# Nanobody changes against a secreted Puccinia striiformis protein

The starting design was a nanobody directed at a secreted protein from the rust fungus Puccinia striiformis. All structures and outcomes came from computation, not experiment.

Target sequence (possibly one domain): MNFSSFSMMLILGLIHCGATYARFPCNNPAYPGPHQATCSRPMKPSDFDPDFPPKKRERWMKSMSIVAPAKPSGGHLTCEHVSIDGHPSEKDKCCKFPKPLEAGNHDNYFNSILATLCYNA

Starting nanobody, numbered sequentially: QVQLVESGGGLVQAGGSLRLSCGASGTGSNIDVMGWYRQASGKQRELVASISDDGTTRYADSVKGRFTISRDNAKNTVYLQMNSLKPEDTAVYYCKAYLETEMTLSKYWGQGTQVTVSS

Folding the sequences together gives this model.
Amino acid sequence: MNFSSFSMMLILGLIHCGATYARFPCNNPAYPGPHQATCSRPMKPSDFDPDFPPKKRERWMKSMSIVAPAKPSGGHLTCEHVSIDGHPSEKDKCCKFPKPLEAGNHDNYFNSILATLCYNA
Amino acid sequence: QVQLVESGGGLVQAGGSLRLSCGASGTGSNIDVMGWYRQASGKQRELVASISDDGTTRYADSVKGRFTISRDNAKNTVYLQMNSLKPEDTAVYYCKAYLETEMTLSKYWGQGTQVTVSS
């Protein structure tokens, strides 16, 4: 009830607020160098224009994901409430792309390539 | 860096013809689908014609029989032959290409070329 009780409540409050809120640092020491905070989801049929052949569409949907930069929120980066071309983000990744993703844009990558460029956040 | 450059637009009388060209430059990439879209003032961009790497073509119903799409893979160039032009064909025409690399499938747009058909 004294100082110890107050310190425990403060520590728990900071841990719950800091740990559970959209913190997305790409600073894992097992993966050195700068990584970009990245949101991803699988490709969907709506990601293809009408001129794209149906057979190629099916193949690409099974093997590709669409990625976008995490957005700023309260001094942190987050994928919470991020929508990529009309569909919610599904995975948080830390990626080392050959060319960094530009804010407000999205790109696609083969899943096998993402596995080599990224680690899960 | 991939760049698409359109040419061949201009002013033409109804019933006339134009030939649009779009050259792709950059990393000698595999171009899966090339095509043409158009956007009339105040309207949404719409597909006009496309051609895939296997030669499969698609046309909007409004241009079938009048327009012909073709490609020259050696030059990475797509062409749109537009015959029997009508005032409703007036629009900015945009070249589009899908390119596959080892890492990505990327979509590129040209800057557009104006086609104006007078009555």

The binder gathered around a target loop carrying D49, D51, F52 and P53. Binder K96 and K107 formed salt bridges with its aspartates, while binder D32 and D53 paired with K56 in a target helix. Binder M103, T104 and L105 in CDR3 lay along the target strand N108 to F110. Each round modified the incumbent, the best design so far.

## Round 1: S52→I

The predicted interaction of the S52→I variant kept the incumbent's strength. In CDR2, serine had only grazed target P53. Isoleucine packed against it, but this brought no net benefit.

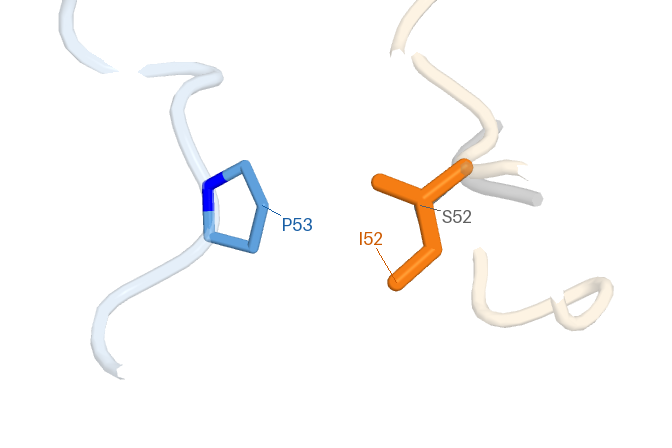
S52→I beside target P53, with the old side chain gray, the new one orange and target residues blue. The close-ups each come from a single predicted structure, whose polar contacts are dashed; a bond that most other predictions lack is treated as absent in the text.

## Round 2: T101→I

With T101→I installed, the design was predicted to be an inferior binder. This CDR3 threonine had only brushed target F110, and the variant could not be placed reliably, so contacts left the loss unexplained.

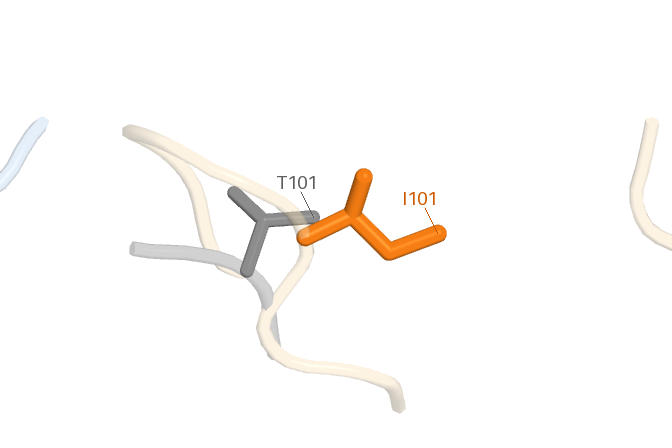
T101→I, with no target residue near enough to draw.

## Round 3: Y98→N and K107→Y

Y98→N with K107→Y was computed to be on par with the incumbent. In CDR3, asparagine traded tyrosine's hydrogen bonds to target D49 for one to D51, still packing on F52. Binder Y107 gave up lysine's salt bridge to target D49, instead reaching F52 and the D47 backbone. The new contacts may have offset the losses.

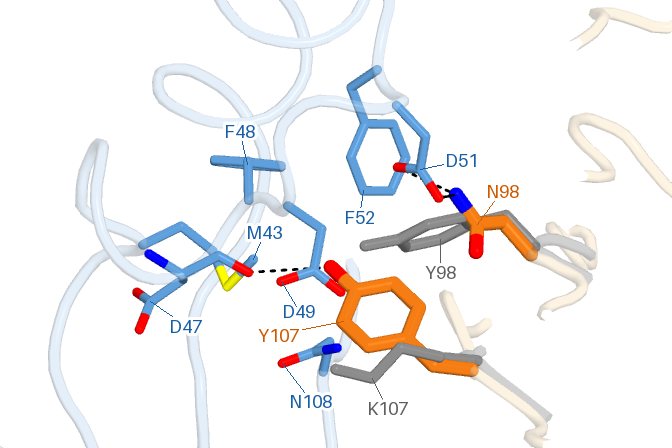
Y98→N and K107→Y with target D47, D49, D51 and F52.

## Round 4: Y98→R

Y98→R was affinity-neutral in the prediction. Arginine replaced the hydrogen bonds to target D49 with a salt bridge and kept the packing on F52. A complementary charge apparently added little here.

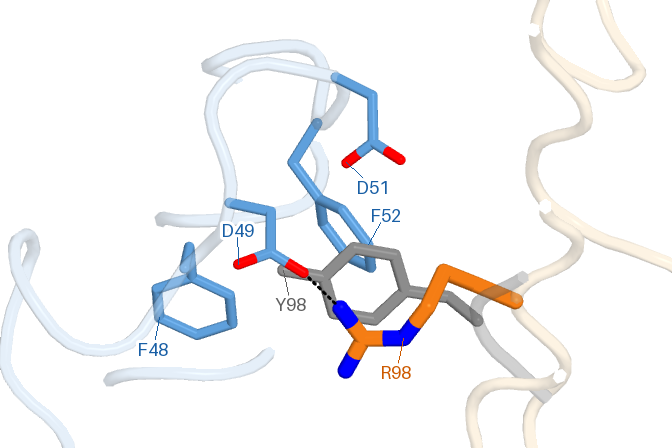
Y98→R with target F48, D49, D51 and F52.

## Round 5: D53→G and L105→D

Relative to the incumbent, D53→G with L105→D was expected to bind worse, and no dependable pose emerged. Binder D53 in CDR2 had paired with target K56, while binder L105 had nestled against target F52, W60 and M64. Burying a carboxylate among such nonpolar groups is usually costly, but this round could not separate the changes.

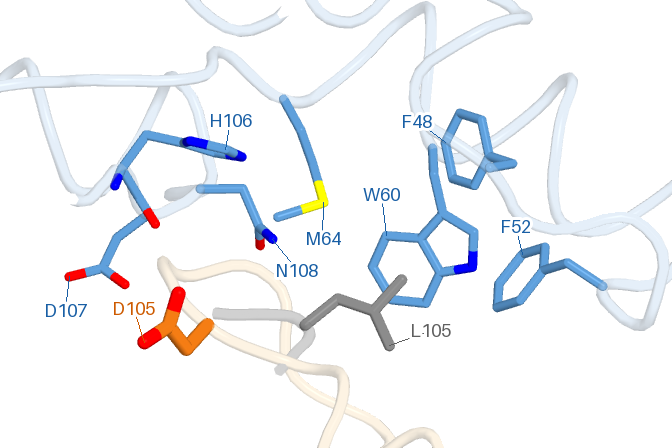
L105→D laid onto the earlier design's pose, with target F48, F52, W60 and M64.

## Round 6: S50→E

With S50→E, predicted binding got worse. This CDR2 serine had rested against target D51. The variant lacked a trustworthy pose, but a longer, negative side chain plausibly crowded and repelled that aspartate.

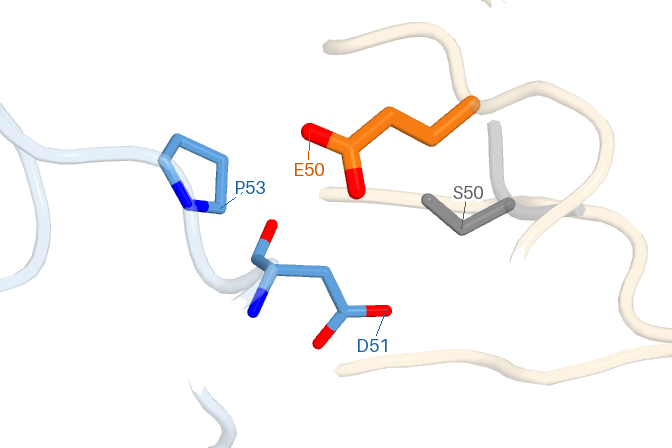
S50→E with target D51 and P53.

## Round 7: K107→R

The K107→R variant matched the incumbent's modelled interaction strength. Arginine preserved the salt bridge to target D49 and added some packing against it, so either positive side chain seemed adequate.

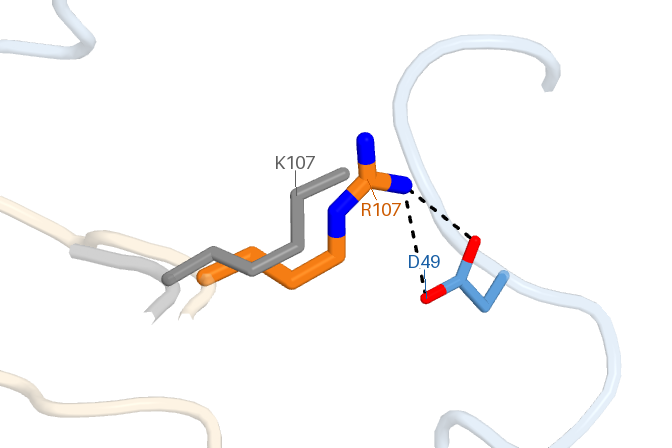
K107→R beside target D49.

## Round 8: D53→G

With D53→G alone, the design was predicted to be an equivalent binder. Glycine lost the salt bridge to target K56 and made no lasting contact. That bridge appeared dispensable, pointing to L105→D as the likely cause of the loss in round 5.

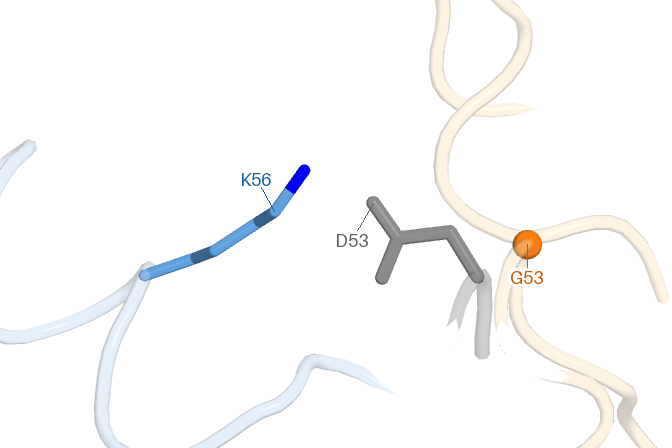
D53→G beside target K56.

## Round 9: T101→V

T101→V was computed to give a poorer binder, without a reliable pose. Valine resembles threonine in shape but, like isoleucine, lacks its hydroxyl. Since threonine scarcely met target F110, that hydroxyl may have supported the CDR3 conformation or favored solvent exposure.

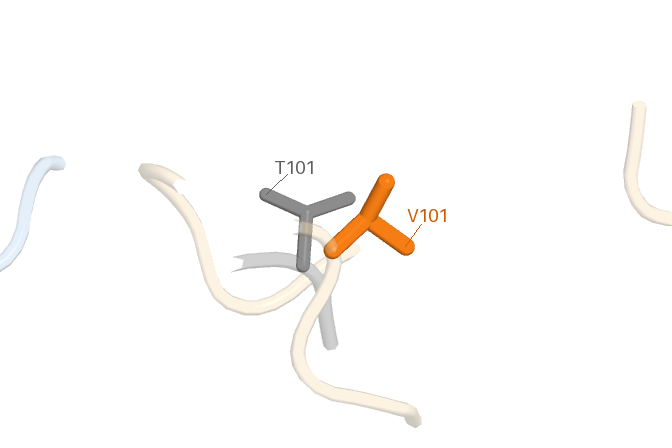
T101→V, with no target residue within drawing range.

## Round 10: D32→N and K107→N

Together, D32→N and K107→N were neutral for predicted affinity. Binder N32 in CDR1 exchanged the salt bridge to target K56 for packing on W60, and binder N107 lost hold of target D49. Binder K96 also lost its bridge to target D51, while binder Y37 gained a hydrogen bond to target D49. The polar network seemed able to rearrange.

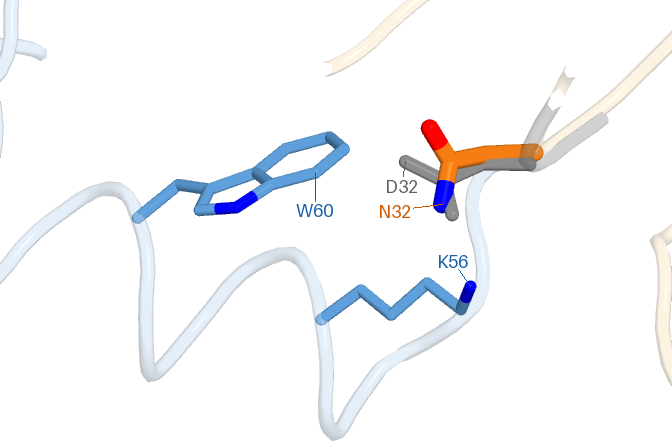
D32→N with target K56 and W60.

## Round 11: Y98→E

Relative to the incumbent, Y98→E was expected to bind about the same. Glutamate lost the hydrogen bonds to target D49 and put a like charge nearby, yet retained packing on F52. With both charges tolerated, that shared packing looked more important than polarity.

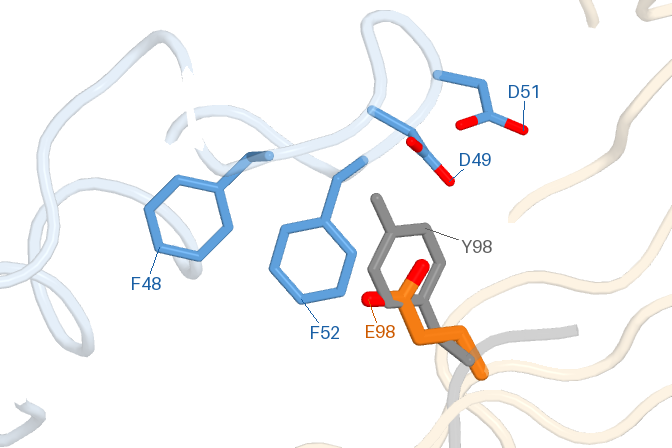
Y98→E with target F48, D49, D51 and F52.

## Round 12: E100→F

With E100→F, predicted binding improved, and the variant became the incumbent. Both CDR3 side chains packed on target W60, but an aromatic ring probably suited the indole better than a carboxylate that prefers water. Elsewhere, binder L47 gained packing on target P50, and binder S50 a hydrogen bond to the target's D51 backbone.

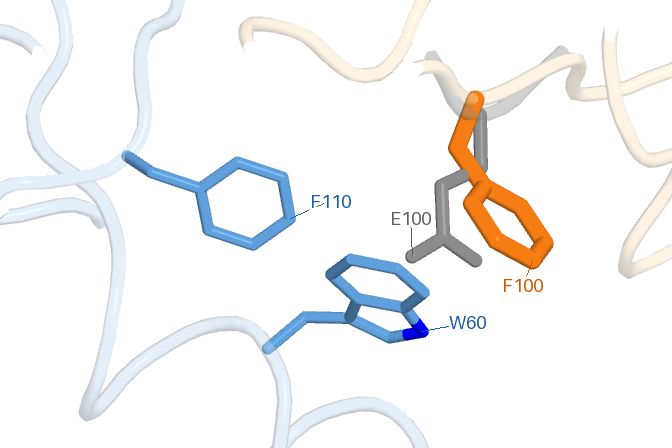
E100→F with target W60 and F110.

## Round 13: Y98→V

The Y98→V variant gained modelled strength over the incumbent and was carried forward. Valine shed tyrosine's hydrogen bonds to target D49 and D51 but kept the packing on F52. Binder F100 now also reached target F52 and F110, suggesting that a compact, nonpolar neighbor let it settle better. The earlier substitutions at 98 had been made without F100, so they were not directly comparable.

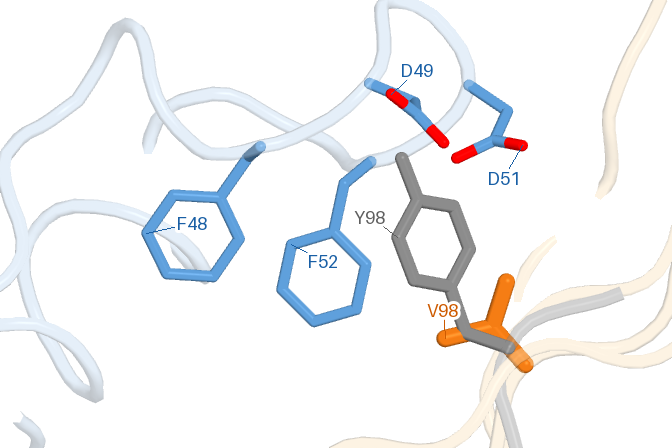
Y98→V with target F48, D49, D51 and F52.

## Round 14: D32→Q and R58→K

With D32→Q and R58→K installed, the design was predicted to be a superior binder and became the incumbent. Glutamine replaced the salt bridge to target K56 with a hydrogen bond and added packing on target F52, which binder F100 stopped touching. In CDR2, lysine kept arginine's hydrogen bond to the target's P50 backbone, lost its packing on D51, and no longer sat close to the like-charged target R57. Added packing or eased repulsion could have helped, but neither change was tested alone.

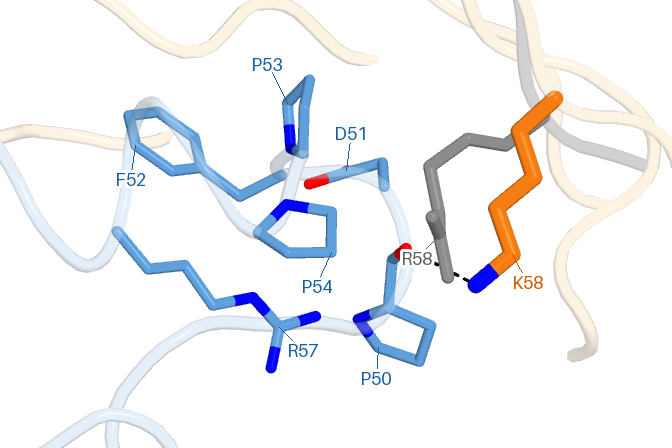
R58→K with target P50, D51 and R57.

## Round 15: L105→G

L105→G was computed to give a far poorer binder, with no credible pose. Leucine had packed against target F48, F52 and M64, its backbone hydrogen-bonded to target N108. Glycine presumably emptied that pocket and loosened CDR3. As with aspartate earlier, losing the hydrophobic side chain appeared costly.

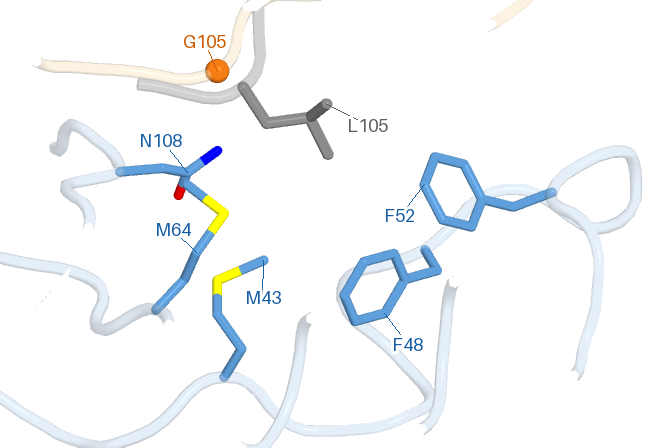
L105→G with target F48, F52, M64 and N108.

## Round 16: T104→F

T104→F sharply reduced predicted affinity. Phenylalanine packed on target N108 and Y109 just as threonine had, and only the contact of binder T56 with target P53 disappeared. This hardly explained so large a loss, though the ring may have been too bulky beside the strand.

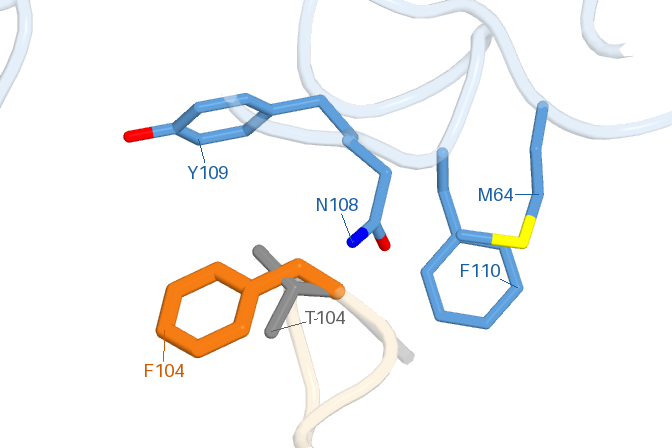
T104→F with target M64, N108, Y109 and F110.

## Round 17: F100→E

Relative to the incumbent, F100→E was expected to bind worse. Glutamate still touched target W60 and F110, but binder Q32 lost its packing on target F52, and binder L105 on target F48. The reversal supported round 12: this aromatic patch seemed to prefer a ring to a charge.

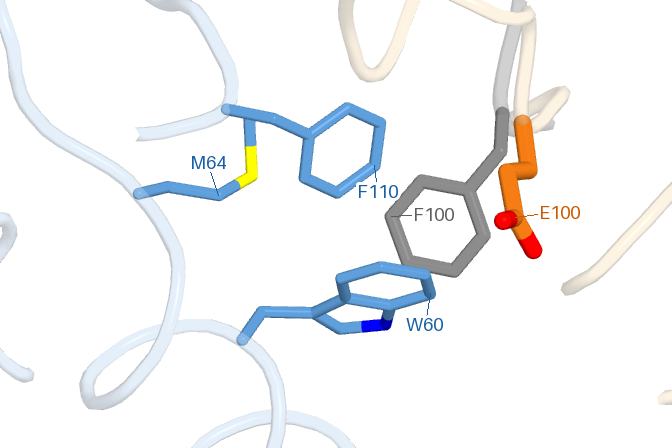
F100→E with target W60, M64 and F110.

## The best design and what the target favored

The best design came from round 14 and carried D32→Q, R58→K, Y98→V and E100→F. It was predicted to bind far better than the start, with a confidently modelled interface.

Its sequence: QVQLVESGGGLVQAGGSLRLSCGASGTGSNIQVMGWYRQASGKQRELVASISDDGTTKYADSVKGRFTISRDNAKNTVYLQMNSLKPEDTAVYYCKAVLFTEMTLSKYWGQGTQVTVSS

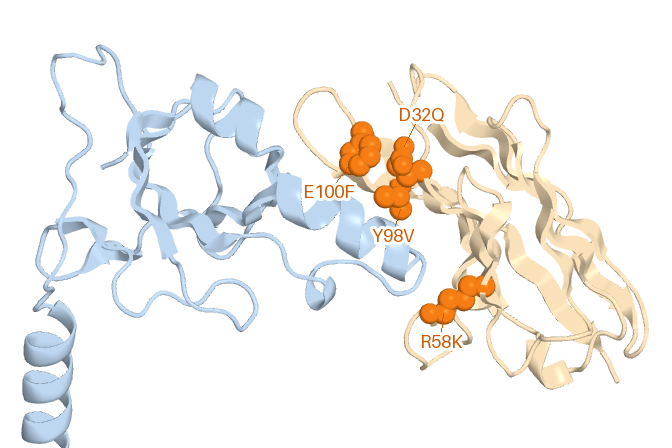
The whole final complex, with the target pale blue, the binder pale orange and side chains differing from the start as orange spheres.

The predictions favored hydrophobic CDR3 side chains on the target's nonpolar surface: binder L105 against target F48, F52 and M64, binder F100 against target W60 and F110, and compact binder V98 on target F52. Binder M103 packed on target P98, Y109 and I113 and made a backbone hydrogen bond with F110, but was never varied.

Around the target's acidic D49 and D51, the best design kept binder Y37, S50, K96 and K107, although K96 and Y37 went untested and position 107 was tolerant. Binder Q32 and K58 were favored as a pair, and individual salt bridges to target K56 appeared optional.

The predictions argued against glutamate at binder positions 50 and 100, glycine or probably aspartate at 105, phenylalanine at 104, and valine or isoleucine in place of T101.